# Mutating a nanobody against a HicB-like antitoxin

The target was a bacterial HicB-like antitoxin domain-containing protein.

Target sequence: MPKSPTGFSLAIEYFREEDGRWLADIAALPGVTAYGRTRKQATAAVQALALRLIADRLEHGETVPGPMNVSFIAA

Starting nanobody, numbered sequentially along the chain: QVQLQESGGGLVQAGGSLRLSCAASGSSVSDYNVTWYRQAPGKQREWVATMLLSGRTRYASSVEGRFTLSRDNAKNTVYLQMNSLKPEDTAVYYCNLTKDARFYWGQGTQVTVSS

Co-folded model of the target and the binder:
């Protein structure tokens, strides 16, 4: 069932570093960027960082974009 | 565990310069992506600049051309050189290190730019 409040999406962009590591970046949350040996590991790391940053913002009374529906999609 | 200390803040006239330091201990700063954020009273934290592990740097459009990141691995420190400072740059500046899906914040250093 679709959720009632409108949410927002955070696009993940992927880059391959010269040393073979994957870099996953969320442009909408600048500074939220993570490495992984595989694309899957980089994705998990950047998703965890994004959630931790959002939680930190909420704990400090800062706003986050839109309702509290957060989804991640490949760019 | 990594610990960090920001320093180098202060009061400066518009047009002036400051260099902020983010000194790390307990781990090598070169193992982390290093990001500076800033927060003025009553506002959300604003991204300023990031240095990736590769040494590549990215800057917010509001500071591009005026702020420069550098790293001194021997001192285990990342610097934010801030030139041509404006009153709008007044904020508490925070260093943030990220690795392995975790981030670590310093306590911040105050920068005040008078007109």
């Amino acid at each position: 069932m679709p959720k009632s409040p409108t949410g927002f999406s955070l696009a993940i962009e992927y880059f391959r570093e010269e040393d073979g590591r994957w870099l996953a970046d969320i442009a909408a949350l600048p500074g939220v960027t993570a490495y992984g040996r595989t694309r899957k590991q980089a994705t998990a790391a950047v998703q965890a960082l994004a959630l931790r940053l959002i939680a930190d913002r909420l704990e400090h009374g800062e706003t986050v974009p839109g309702p509290m529906n957060v989804s991640f999609i490949a760019a | 565990q990594v610990q960090l200390q920001e320093s180098g803040g202060g009061l400066v006239q518009a047009g002036g310069s400051l260099r902020l330091s983010c000194a790390a201990s307990g781990s090598s700063v070169s193992d982390y992506n290093v990001t500076w954020y800033r927060q003025a009273p009553g506002k959300q934290r604003e991204w300023v600049a990031t240095m990736l592990l590769s040494g590549r740097t990215r800057y917010a459009s509001s500071v591009e051309g005026r702020f420069t990141l550098s790293r001194d691995n021997a001192k285990n420190t990342v610097y934010l050189q801030m030139n041509s400072l404006k009153p709008e740059d007044t904020a508490v500046y925070y260093c943030n290190l990220t690795k392995d899906a975790r981030f670590y914040w310093g306590q911040g250093t105050q920068v005040t730019v008078s007109s």

All structures and binding effects here were computed rather than measured, and could be mistaken.

## 1. R102G

The R102G variant was compared with the starting design, and its predicted binding was worse. The binder's Arg102, in CDR3, had packed against Arg52 of a target helix despite their like charges. Glycine made no lasting contact, and the binder's Ala101 also lost its packing on target Ala45. The long side chain may have been worth more than any repulsion cost.

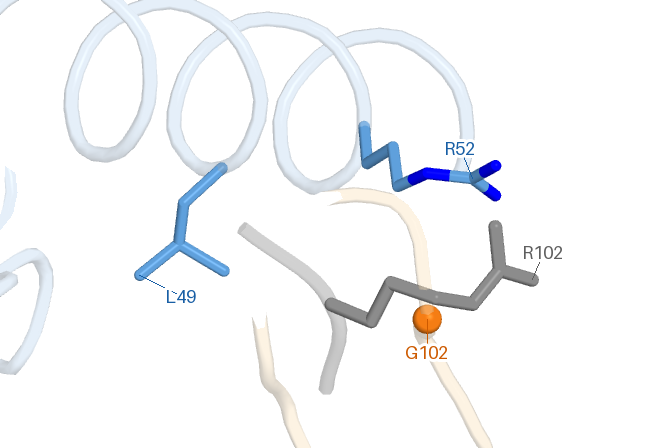
R102G near target Leu49 and Arg52, with the old side chain in gray, the new in orange and target residues in blue. In every panel, a dashed line is a polar contact in that particular model; the discussion ignores those that don't recur across predictions.

## 2. R58F

Modeling suggested that, upon R58F, the binder lost affinity for the target. Arg58, in CDR2, had formed a salt bridge with Asp25 on a target strand. The variant could not be placed reliably, but phenylalanine has no charge to offer an aspartate, so losing that pairing was a plausible cause.

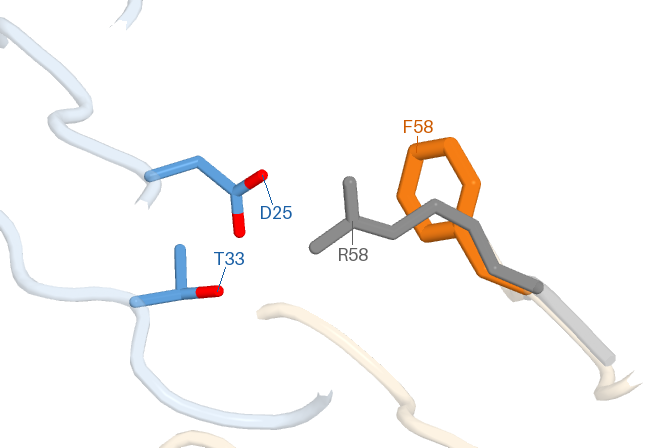
R58F with target Asp25 and Thr33.

## 3. L53G

L53G was likely neutral for binding, relative to the working design, which was still the starting sequence. The binder's Leu53, in CDR2, had rested on target Tyr35. Glycine instead hydrogen-bonded to that tyrosine through its backbone, and the binder's Asn33 gained packing on target Thr33. These contacts may have offset the missing leucine. The mutation was not kept.

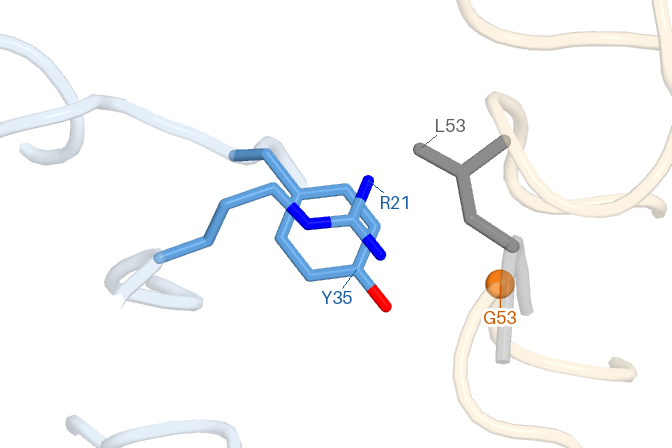
L53G with target Arg21 and Tyr35.

## 4. L53S

L53S left the predicted hold on the target about as it was. Serine traded leucine's packing on target Tyr35 for a hydrogen bond to target Arg21, while the binder's neighboring Ser54 gained a hydrogen bond to Tyr35. In CDR3, Ala101 lost its contact with target Ala45. Gains and losses apparently balanced, and the working design retained leucine.

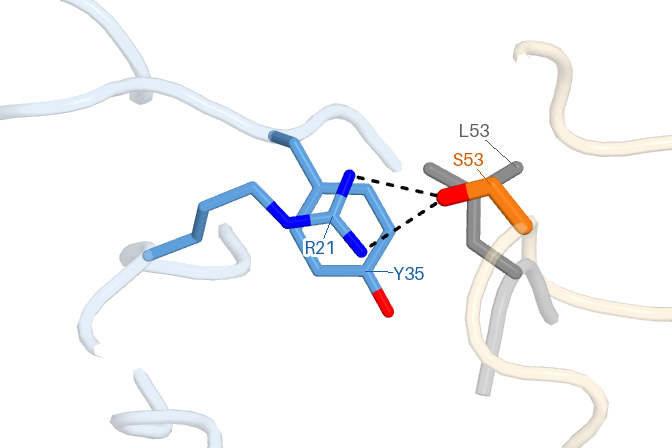
L53S with target Arg21 and Tyr35.

## 5. T50W

Judged against the working design, T50W conferred greatly diminished predicted binding. Thr50, in CDR2, had only grazed Gly31 in a target loop, and the tryptophan variant had no dependable modeled arrangement. A light contact need not mean spare room: the large indole ring may not have fitted where the target's backbone came so close.

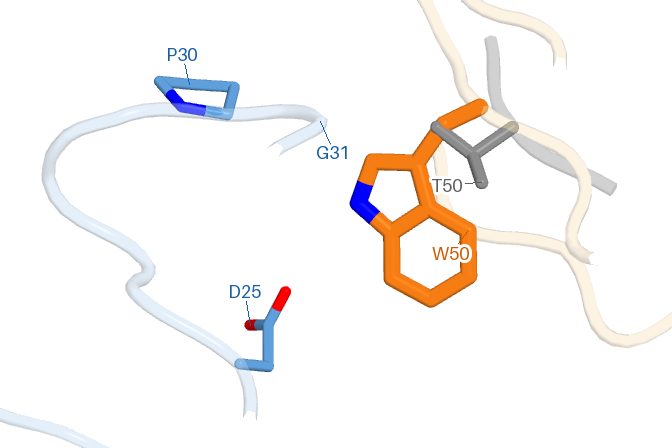
T50W with target Asp25, Pro30 and Gly31.

## 6. A101L

The A101L variant was predicted to bind far less tightly than the working design. Ala101, in CDR3, had nestled against Ala45 and Ala48 of the target helix, with its backbone hydrogen-bonded to target Arg52. No convincing complex emerged with leucine. Its branched side chain was probably too bulky for such a close approach.

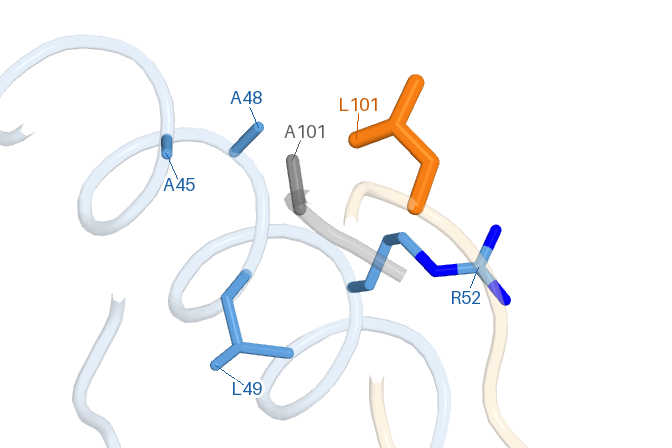
A101L with target Ala45, Ala48, Leu49 and Arg52.

## 7. A101G

The A101G variant was compared with the working design, and its predicted binding was better. Glycine gave up the packing on target Ala45 and Ala48 but preserved the backbone hydrogen bond to target Arg52. Lost packing does not itself explain a gain; perhaps removing the methyl group let CDR3 settle more comfortably against the helix. A101G became the working design.

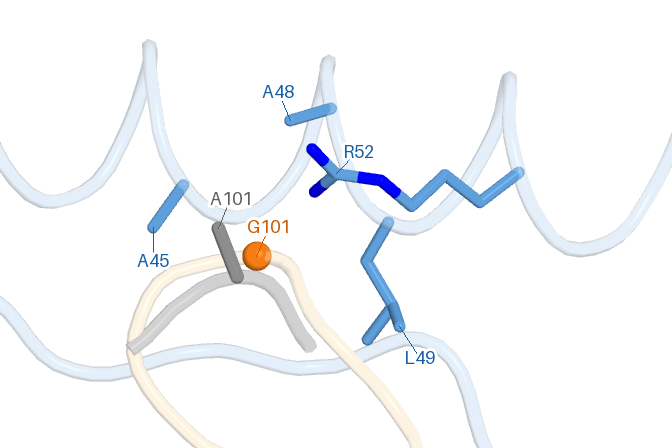
A101G with target Ala45, Ala48, Leu49 and Arg52.

## 8. F103K

Modeling suggested that, upon F103K, the binder lost a great deal of affinity. In the working design, Phe103 of CDR3 lay against Leu49, Arg52, Leu53 and Asp56 of the target helix. The lysine variant's placement was too uncertain to interpret. Although an aspartate was nearby, a positive charge would probably be unwelcome beside the leucines and arginine.

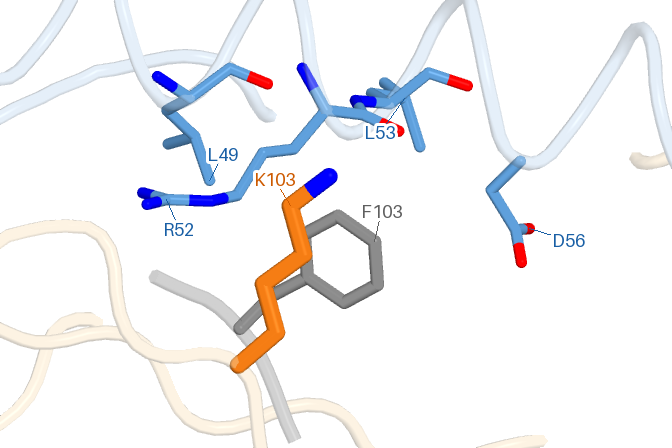
F103K, laid onto the earlier design's pose, with target Leu49, Arg52, Leu53 and Asp56.

## 9. G101K

G101K was likely detrimental to binding, relative to the working design. Lysine kept glycine's backbone hydrogen bond to target Arg52 and restored packing on target Ala45 and Ala48, but the binder's Phe103 lost contact with target Asp56. Together with the alanine and leucine results, this suggested that a side chain here hindered the seating of CDR3, even when it made contacts of its own.

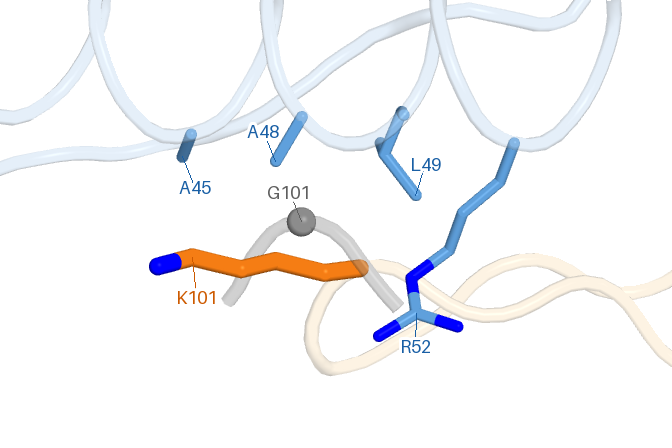
G101K with target Ala45, Ala48, Leu49 and Arg52.

## 10. N33F

N33F left the predicted hold on the target much looser than that of the working design. Asn33, in CDR1, had hydrogen-bonded to the backbone of target Thr33 and packed on target Tyr35. Modeling could not settle on a complex for the variant. A phenyl ring cannot replace an amide's hydrogen bond, and it may also have crowded the target strand.

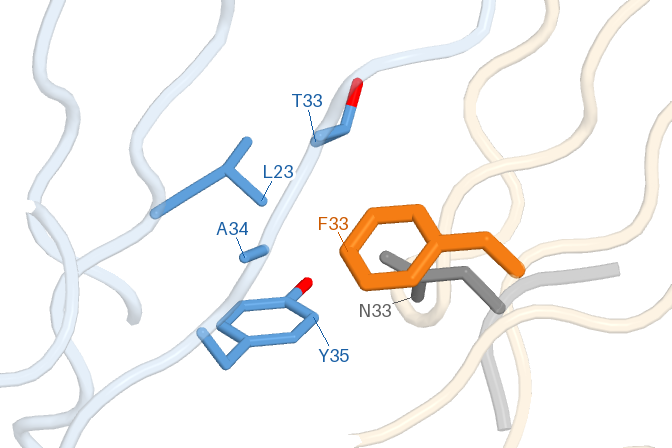
N33F with target Leu23, Thr33, Ala34 and Tyr35.

## 11. R102I

Judged against the working design, R102I conferred diminished predicted binding. Where arginine had packed on target Arg52, isoleucine only brushed that residue and target Leu49, and the binder's Phe103 lost its packing on target Asp56. As with glycine, removing the like charge brought no benefit. A short, branched side chain seemed a poor substitute for a long, flexible one.

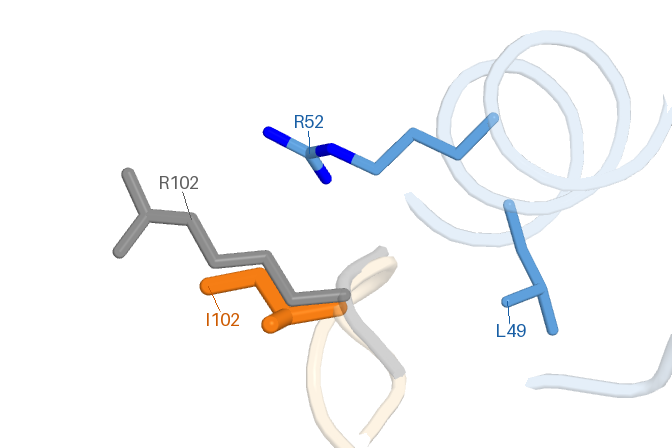
R102I with target Leu49 and Arg52.

## 12. F103M

The F103M variant was predicted to bind more tightly than the working design. Methionine preserved phenylalanine's packing on target Leu49, Arg52 and Leu53, though not on Asp56, and the binder's framework Trp105 gained packing on target Leu53. A flexible hydrophobic chain may have fitted the helix better than a rigid ring and let the tryptophan approach, without the charge that lysine had brought. The working design became A101G+F103M.

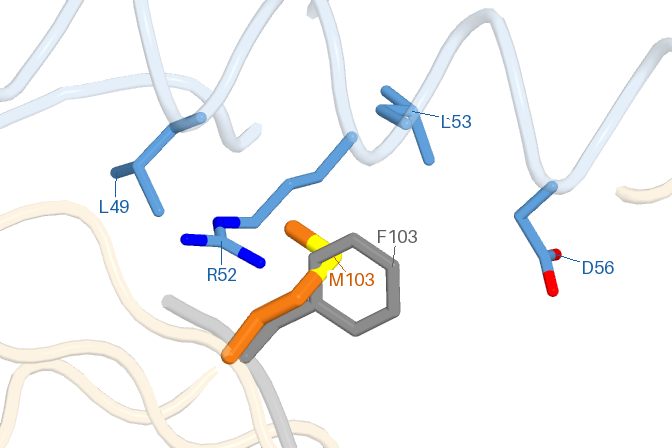
F103M with target Leu49, Arg52, Leu53 and Asp56.

## 13. L53S

L53S was tried again, now against A101G+F103M, and its predicted binding was better. As before, serine exchanged packing on target Tyr35 for a hydrogen bond to target Arg21, and the binder's Ser54 bonded to Tyr35. This time the binder's Leu52 also packed on target Leu23 and Tyr35, while its Asn33 lost contact with Tyr35.

The same mutation had been neutral in the starting design, so its value depended on the CDR3 changes, which possibly allowed CDR2 to sit more snugly on the target strands. The working design became L53S+A101G+F103M.

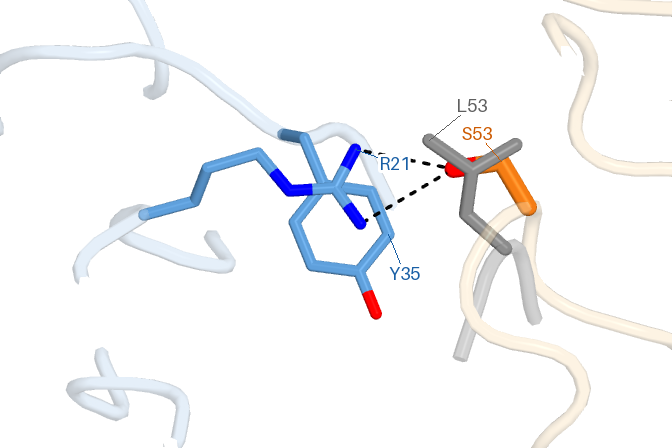
L53S with target Arg21 and Tyr35.

## 14. S28A

Modeling suggested that, upon S28A, the binder retained about the same affinity. Neither serine nor alanine at this CDR1 position made lasting contact with the target, so the hydroxyl presumably contributed little to binding. The mutation was not carried forward.

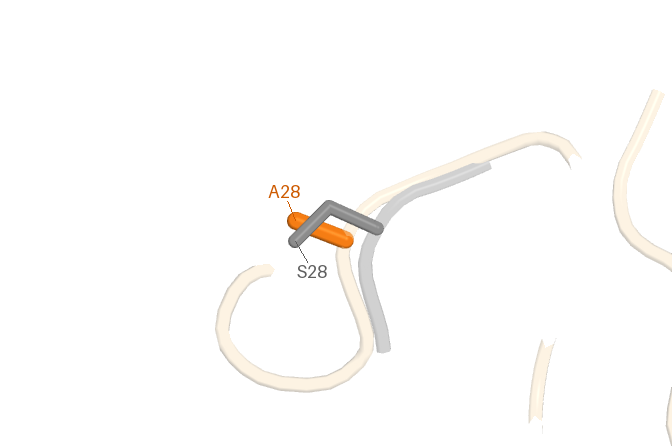
S28A, with no target residue close enough to be drawn.

## 15. S54T

S54T was likely neutral for binding, relative to the working design. Threonine preserved this CDR2 residue's hydrogen bond to target Tyr35 and added packing on the same tyrosine. The shared hydroxyl may have been what mattered, since the extra contact brought no evident gain. Serine stayed.

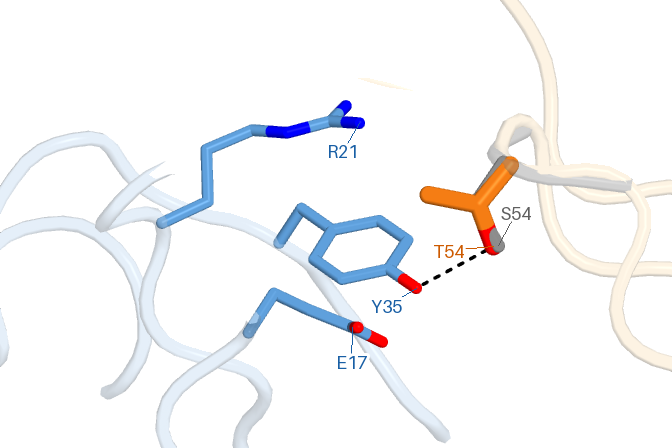
S54T with target Glu17, Arg21 and Tyr35.

## 16. R102K

R102K left the predicted hold on the target essentially unchanged. By now the binder's Arg102 lay near target Arg52 without packing on it, and lysine touched Arg52 and target Leu49 only lightly. Unlike glycine and isoleucine in earlier backgrounds, lysine conserved length and positive charge. The contacts did not explain why those features should matter. Arginine was retained.

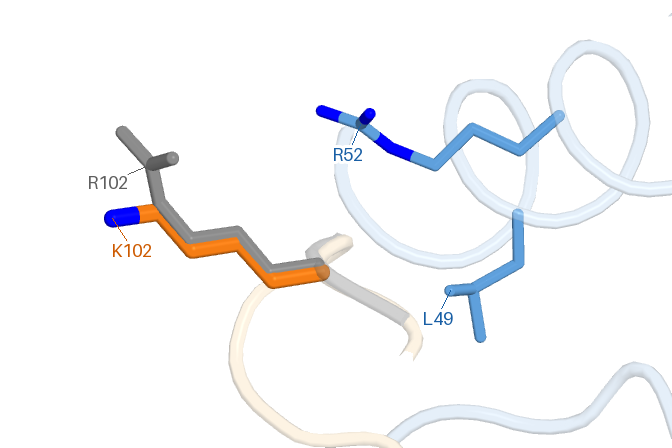
R102K with target Leu49 and Arg52.

## 17. S53P

Judged against the working design, S53P conferred sharply diminished predicted binding. Proline packed on target Tyr35 but gave up serine's hydrogen bond to target Arg21. The binder's Leu52 also lost its packing on target Leu23, and its Ser54 lost the bond to Tyr35. Leucine and glycine had been tolerated without a hydroxyl, so proline's constrained backbone probably added to the damage by reshaping CDR2. The mutation was discarded.

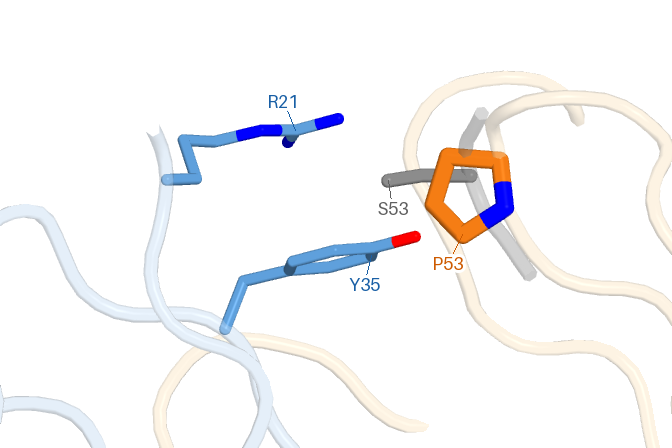
S53P with target Arg21 and Tyr35.

## 18. V34T

The V34T variant was predicted to bind about as tightly as the working design. Neither valine nor the similarly shaped threonine at this CDR1 position engaged the target steadily. The binder's framework Gln44 gained packing on target Thr63, with no apparent benefit, and valine was kept.

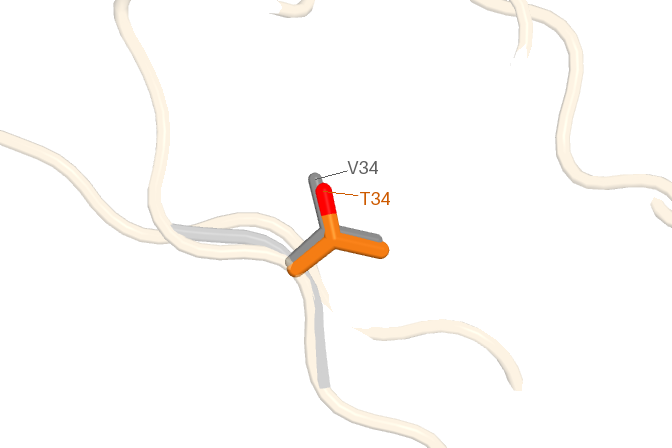
V34T, with no target residue close enough to be drawn.

## The final design

The best design was L53S+A101G+F103M. Its predicted binding was far better than that of the starting nanobody, although the modeled interface was only moderately certain.

Final sequence: QVQLQESGGGLVQAGGSLRLSCAASGSSVSDYNVTWYRQAPGKQREWVATMLSSGRTRYASSVEGRFTLSRDNAKNTVYLQMNSLKPEDTAVYYCNLTKDGRMYWGQGTQVTVSS

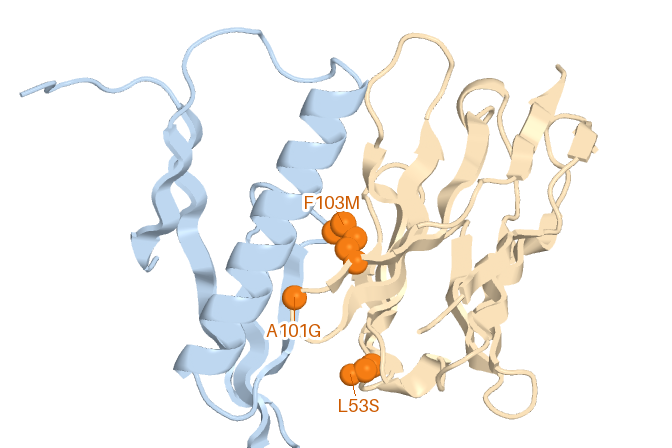
The whole final complex, with the target in pale blue, the binder in pale orange and the side chains that differ from the start as orange spheres.

## What the predictions favored

Against the target helix, the predictions favored glycine at binder position 101, with its backbone bonded to target Arg52, and a flexible hydrophobic methionine at 103, covering target Leu49 and Arg52. The binder's Thr98 and Trp105 added packing on target Leu49 and Leu53, respectively. Position 102 did best with arginine or lysine, despite the nearby positive charge.

Against the target strands, they favored small polar side chains: Asn33 for the backbone of target Thr33, Ser53 for target Arg21 once CDR3 had changed, and serine or threonine at 54 for target Tyr35. The binder's Leu52 packed on target Leu23 and Tyr35, while its Arg56 and Arg58 paired with target Glu17 and Asp25, respectively.

The framework contributed too, with Tyr37 and Trp47 meeting target Pro30, and Gln39, Gln44 and Arg45 meeting target Glu62. Arg45 also formed a salt bridge with target Asp56. These framework positions, like 52, 56 and 98, were never mutated, so their importance was untested.

The predictions argued against large aromatic residues at binder positions 33, 50 and 58, bulk at 101, glycine or isoleucine at 102, lysine at 103 and proline at 53. Conservative changes at 28 and 34, which had no steady target contact, made little predicted difference.